The target, an ester cyclase from Parachlamydiales: MNCNPNDIKAIAKSYACRIWDKKDLTAVEEFLEPNIVIHTLLGDFLGQKPMKDVIQAWLKAFPDLKVNNNDIIAEGDLVMIHWSAKGTHLGEFKGIQATHKPISYAGVTLYRIRDGKIFDYAAYLDMNHLLKQIS

The starting design, a 70-residue minibinder: SNLSPEEQEEEMIEYAREYLRARKRGESEEYARRLAKEYNVDPEELDKKLIDFTFFPGGTWLYDFLQKNQ

The site spans a target strand carrying Phe45, a helix running through Pro50, Asp53 and Trp58, and loops bearing Leu42 and Lys94. The binder meets it mainly with helices 1 and 3 and the loop after helix 3. Every structure and outcome here reflects a computed view of the interface rather than a laboratory measurement. Each trial edits the binder's running best, initially the starting design, and is compared with it.

Trial 1. Would phenylalanine in place of Tyr31 be a gain or a loss for binding?

Result: A predicted gain, and the edit is kept. This helix 2 position loses a hydroxyl group, but neither ring has a steady contact with the target, so the contacts do not explain the improvement.

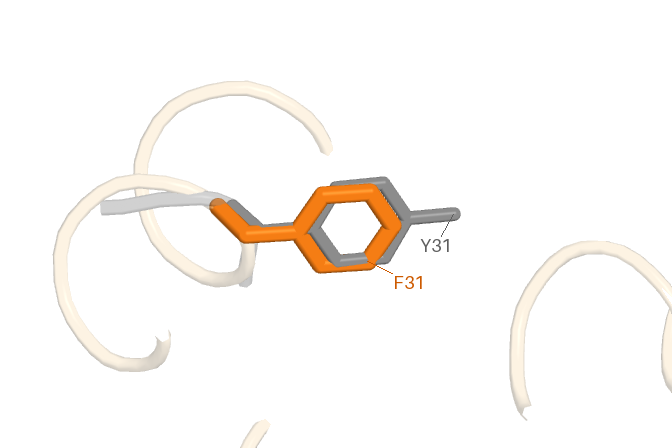
Phenylalanine (orange) in place of Tyr31 (gray), with no target residue (blue in other close-ups) near enough to draw. Throughout, dashed lines are the polar contacts of just the one model drawn; the discussion ignores those that don't recur across predictions.

Trial 2. Would leucine in place of Phe56 make a stronger or a weaker candidate?

Result: Much weaker, the prediction suggests. From the binder's loop, Phe56 lies against target Trp58, Ala123, Leu125 and Met127. Leucine no longer reaches Ala123, and probably fills this hydrophobic patch less well than the broad ring.

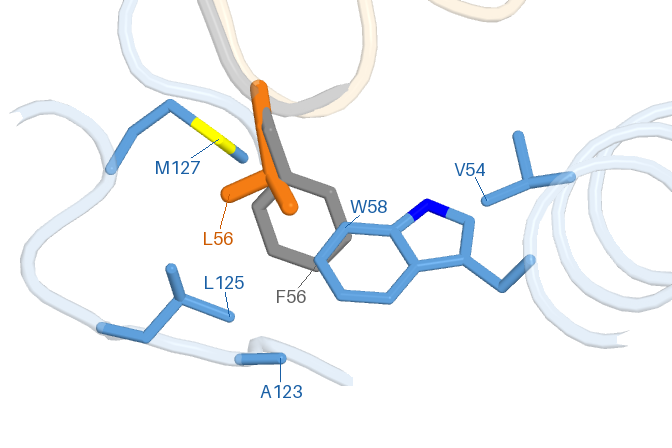
Leucine in place of Phe56, with target Trp58, Ala123, Leu125 and Met127.

Trial 3. Do tryptophan in place of Arg23 and arginine in place of Lys48 together improve, impair or maintain binding?

Result: They are predicted to improve it, and both carry forward. In helix 1, tryptophan retains arginine's contact with target Phe45 and hydrogen bond to the Leu46 backbone, while also reaching target Lys49 and Pro50. Position 48, in helix 3, only grazes target Asp53 either way. The wider packing may help, but neither edit is tested alone.

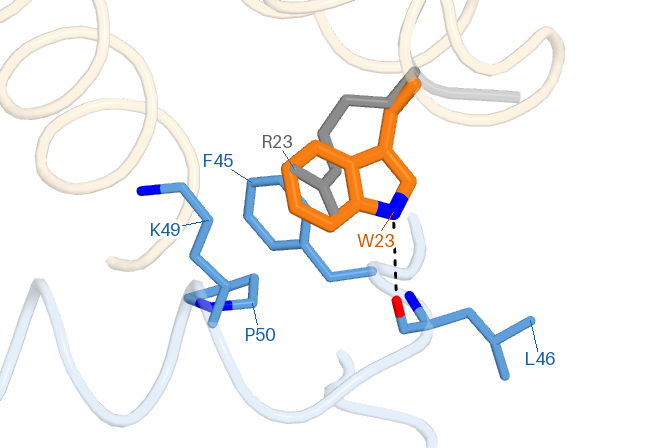
Tryptophan in place of Arg23, with target Phe45, Leu46, Lys49 and Pro50.

Trial 4. Would arginine in place of Trp23, with leucine in place of Ile51, be a gain or a loss?

Result: A large predicted loss. Arginine keeps only target Phe45, giving up Lys49, Pro50 and the hydrogen bond to Leu46. In helix 3, leucine still meets target Phe45 and Asp53 but also loses Lys49 and Pro50. Both edits withdraw from the same part of the target helix, so either could contribute.

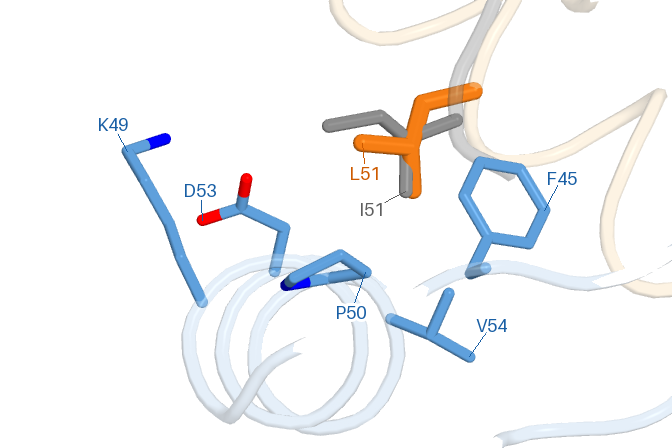
Leucine in place of Ile51, with target Phe45, Lys49, Pro50 and Asp53.

Trial 5. Would tyrosine in place of Trp23 make a stronger or a weaker candidate?

Result: Weaker, as modelled. Tyrosine preserves the contacts with target Phe45, Pro50 and the Leu46 backbone but misses target Lys49, and binder Phe55 slips off target Pro50. These changes may matter, though a contact lost is not necessarily the cause.

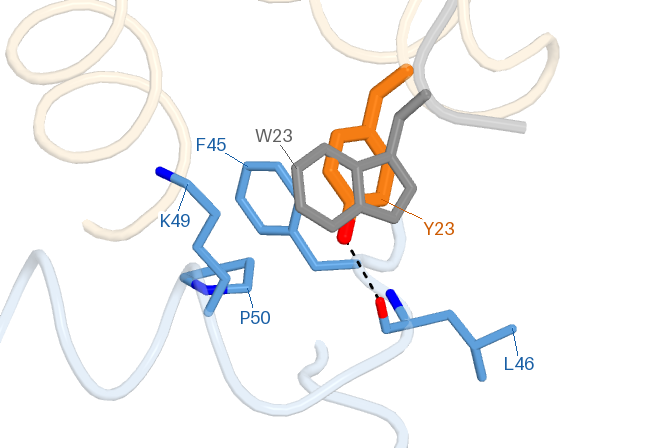
Tyrosine in place of Trp23, with target Phe45, Leu46, Lys49 and Pro50.

Trial 6. Does leucine in place of Tyr19 improve, impair or maintain binding?

Result: It is expected to impair binding severely. Tyr19, in helix 1, rests against target Phe45. The leucine variant cannot be placed on the target with confidence, so its contacts are unknown. Losing the packing between two aromatic rings is a plausible cause.

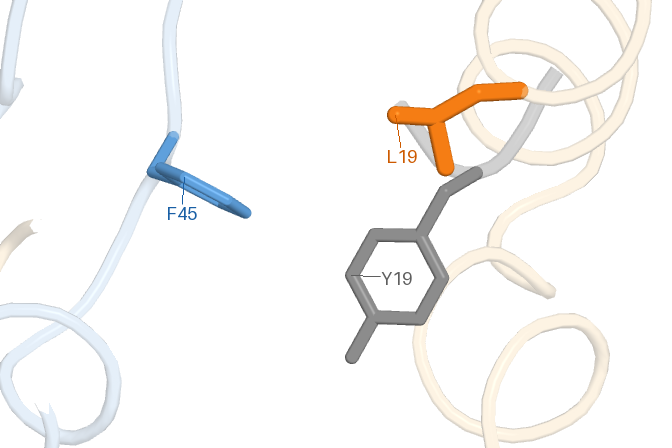
Leucine in place of Tyr19, laid onto the earlier design's pose, with target Phe45.

Trial 7. Would lysine in place of Tyr15 be a gain or a loss?

Result: Neither one in the prediction, and the running best stands. This helix 1 position makes no lasting target contact with either side chain, which may be why it tolerates such different chemistry.

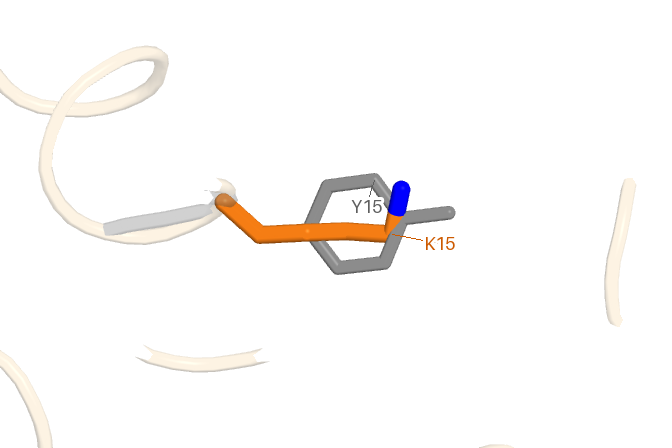
Lysine in place of Tyr15, with no target residue near enough to draw.

Trial 8. Would valine in place of Pro57 make a stronger or a weaker candidate?

Result: Weaker, by prediction. The loop proline touches target Leu41 and Leu42, whereas valine touches only Leu42. Proline also restricts the backbone, so it may hold the binder's loop in a useful shape.

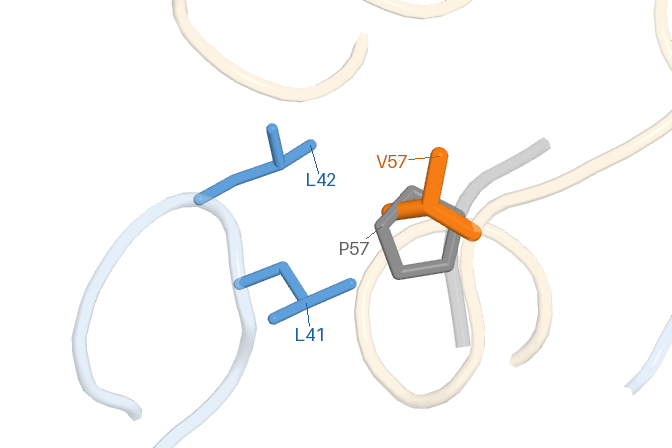
Valine in place of Pro57, with target Leu41 and Leu42.

Trial 9. Does arginine in place of Tyr19 improve, impair or maintain binding?

Result: It greatly impairs predicted binding. Arginine only brushes target Phe45. Some contacts appear elsewhere, but binder Trp23 loses target Lys49 and Pro50. Taken with the leucine variant, this suggests that neither a flexible charged chain nor a branched hydrophobic one can stand in for the ring.

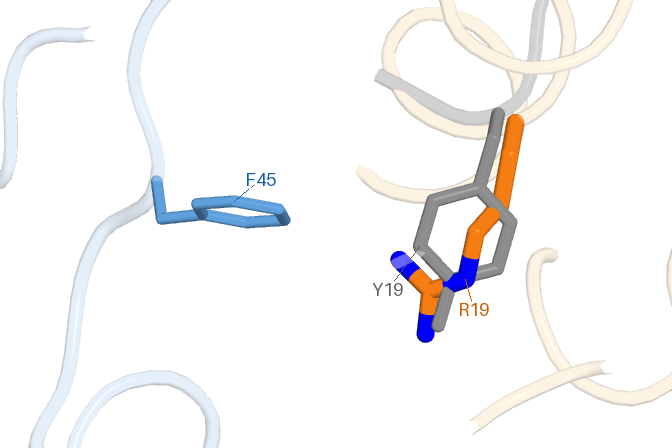
Arginine in place of Tyr19, with target Phe45.

Trial 10. Would asparagine in place of Trp23 be a gain or a loss?

Result: A computed gain, and this becomes the running best. Asparagine keeps target Phe45 and the hydrogen bond to the Leu46 backbone while releasing target Lys49 and Pro50, so those contacts are evidently dispensable at this position. Elsewhere, binder Asp52 and Phe56 gain backbone hydrogen bonds with target Lys94, binder Thr54 loses its bond to target Thr40, and binder Phe55 trades target Pro50 and Met51 for Phe45. The small amide may let the whole interface settle more favorably.

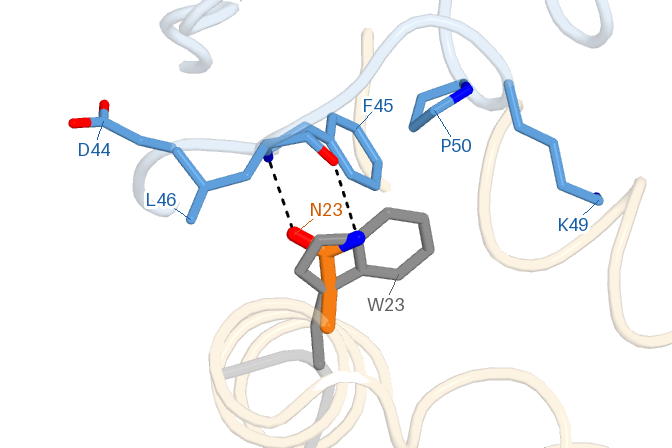
Asparagine in place of Trp23, with target Phe45, Leu46, Lys49 and Pro50.

Trial 11. Would lysine in place of Arg48, with leucine in place of Pro57, make a stronger or a weaker candidate?

Result: Weaker, it seems from the prediction. Position 48 stays at the fringe, skimming target Asp53 and now Gln56, while leucine meets target Leu42 as proline does. A looser binder loop would fit both this trial and the valine variant, but the two edits cannot be separated.

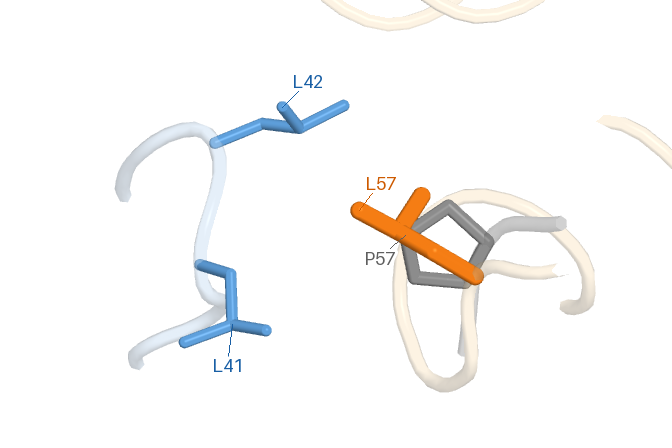
Leucine in place of Pro57, with target Leu41 and Leu42.

Trial 12. Does isoleucine in place of Lys24 improve, impair or maintain binding?

Result: It roughly maintains predicted binding and is not kept. This helix 1 position exchanges a hydrogen bond to the target's Asp44 backbone for nonpolar contact with Leu46, perhaps an even trade.

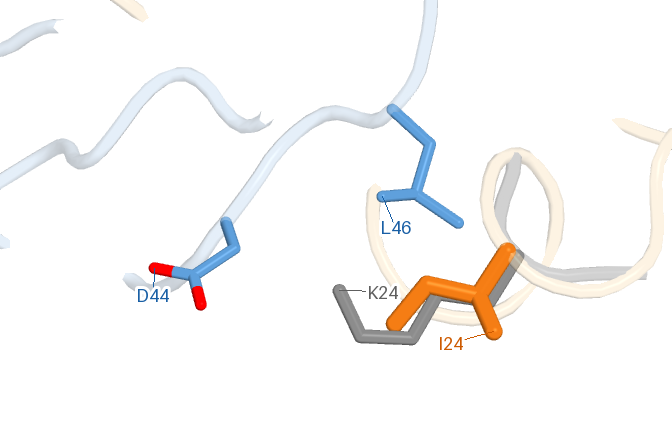
Isoleucine in place of Lys24, with target Asp44 and Leu46.

Trial 13. Would tyrosine in place of Ile51 be a gain or a loss?

Result: A large loss, as computed. Tyrosine touches the same target residues, Phe45, Pro50 and Asp53, but binder Phe55 loses target Phe45 and binder Phe56 loses target Ala123. The bulkier ring probably disturbs the fit of its neighbors.

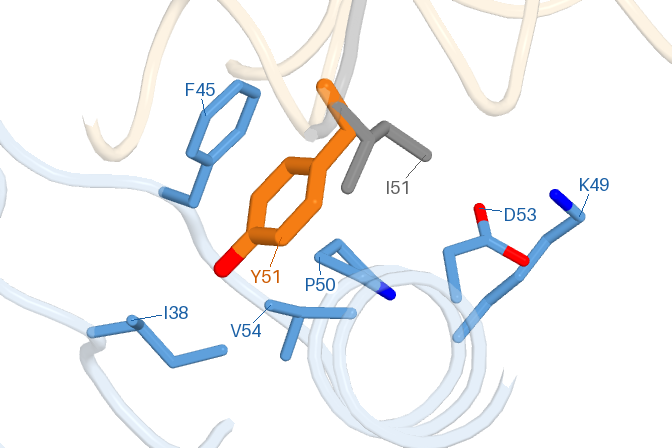
Tyrosine in place of Ile51, with target Phe45, Pro50, Asp53 and Val54.

Trial 14. Would glycine in place of Asp47, with glutamine in place of Trp61, make a stronger or a weaker candidate?

Result: Far weaker, the prediction indicates. Glycine removes a possible repulsion from target Asp53, but also a salt bridge to target Lys49, and it may destabilize helix 3. In helix 4, glutamine touches target Lys94 and Gly95 but lacks the broad ring that tryptophan offers Lys94. Binder Lys49 also loses its salt bridge to target Glu92. Either edit could be responsible.

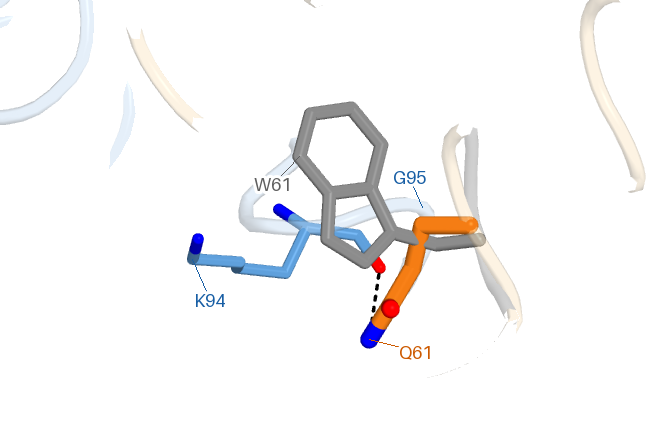
Glutamine in place of Trp61, with target Lys94 and Gly95.

Trial 15. Do valine in place of Leu20 and aspartate in place of Phe56 together improve, impair or maintain binding?

Result: They are expected to leave it about the same, and neither is kept. In helix 1, valine retains target Gly43 and Phe45 but swaps Leu42 for Asp44. Aspartate keeps only Met127 of the target's hydrophobic patch, yet forms a salt bridge with target Lys94. That pairing, unavailable to leucine at position 56, may offset the lost packing, although valine's share is unknown.

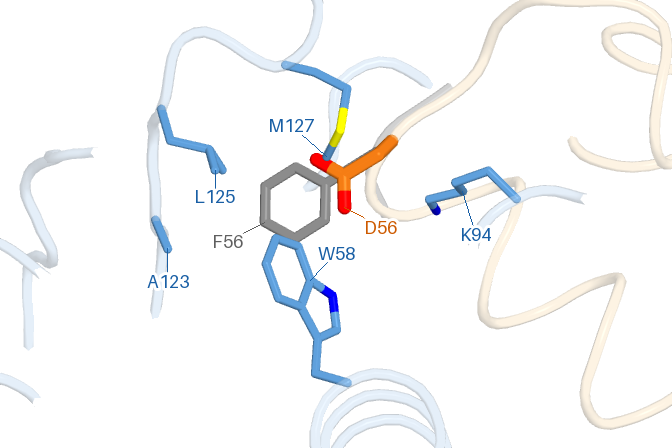
Aspartate in place of Phe56, with target Trp58, Lys94, Leu125 and Met127.

Trial 16. Would glutamine in place of Phe53 be a gain or a loss?

Result: A predicted loss. In helix 3, phenylalanine only grazes target Lys94, and glutamine scarcely reaches target Leu42. The effect may be indirect: binder Asp52 loses its backbone hydrogen bond with target Lys94, and binder Phe55 and Phe56 lose target Tyr121 and Ala123, respectively.

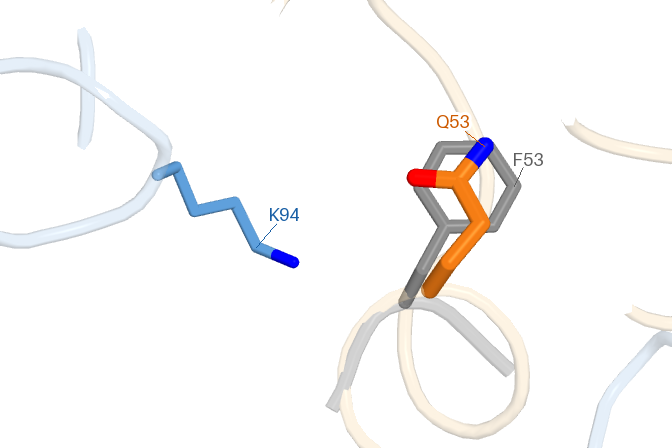
Glutamine in place of Phe53, with target Lys94.

Trial 17. Would tyrosine in place of Ile51, with isoleucine in place of Phe56, make a stronger or a weaker candidate?

Result: Much weaker, as modelled. Tyrosine shifts from target Asp53 to Val54, while isoleucine loses target Trp58, Ala123 and the backbone hydrogen bond with Lys94. The tyrosine edit is already very costly alone, so isoleucine's own effect is uncertain.

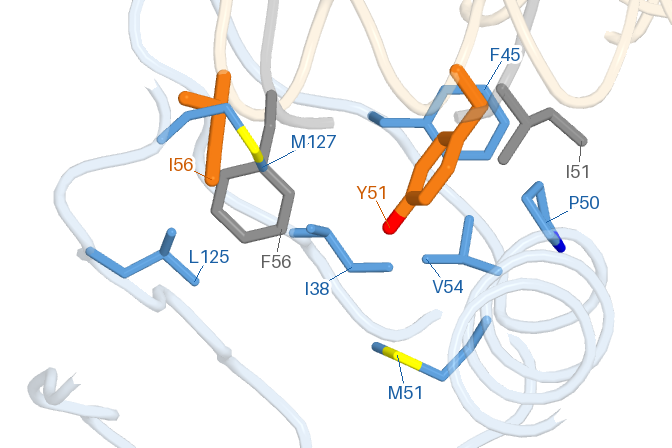
Tyrosine in place of Ile51 and isoleucine in place of Phe56, with target Phe45, Pro50, Val54, Leu125 and Met127.

Trial 18. Does tyrosine in place of Thr54 improve, impair or maintain binding?

Result: It sharply impairs predicted binding. The helix 3 threonine sits against target Phe45, and tyrosine spreads onto target Thr40, Leu42 and Gly43 as well. However, binder Leu20 loses target Leu42 and binder Phe55 loses target Tyr121, suggesting that the ring gains its contacts by crowding out others.

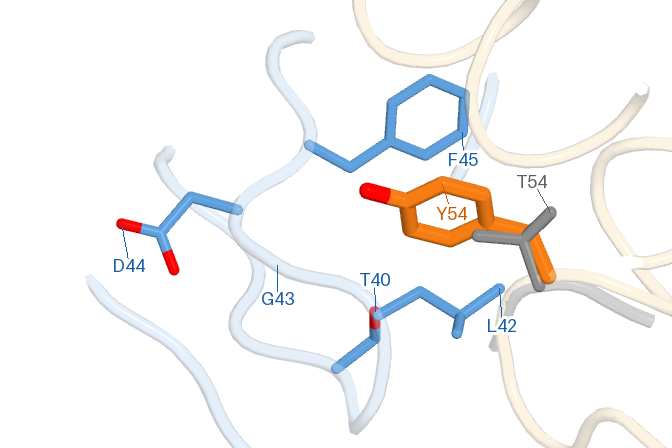
Tyrosine in place of Thr54, with target Thr40, Leu42, Gly43 and Phe45.

The overall best is the design from trial 10: SNLSPEEQEEEMIEYAREYLRANKRGESEEFARRLAKEYNVDPEELDRKLIDFTFFPGGTWLYDFLQKNQ

It carries Asn23, Phe31 and Arg48, ranks far above the starting design in the predictions, and has a confidently modelled interface.

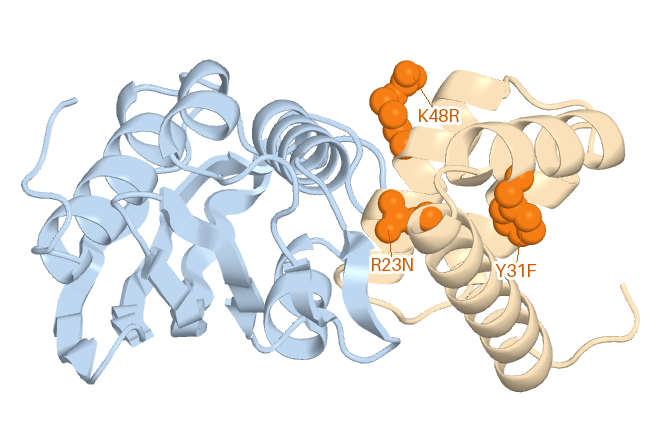
The final complex, with the target pale blue, the binder pale orange and the side chains that differ from the start as orange spheres.

The predictions favor a binder that surrounds target Phe45 with closely fitted side chains: an aromatic ring at 19, isoleucine at 51 and a compact threonine at 54, alongside Leu20 and Phe55. At binder position 23, asparagine, which hydrogen-bonds to the target's Leu46 backbone, does best among the residues tried. In the binder's loop, they favor proline at 57 beside target Leu42 and phenylalanine at 56 on the patch around target Trp58, though aspartate paired with target Lys94 is tolerated together with valine at 20. Binder Phe31 and Phe53 are worth keeping despite little or no direct contact, as are Asp47 and Trp61, tested only as a pair.

The edits to avoid, by these predictions, are leucine or arginine at 19, a bulky tyrosine at 51 or 54, leucine at 56 and valine at 57. Touching more of the target is no advantage in itself when the neighboring side chains lose their fit.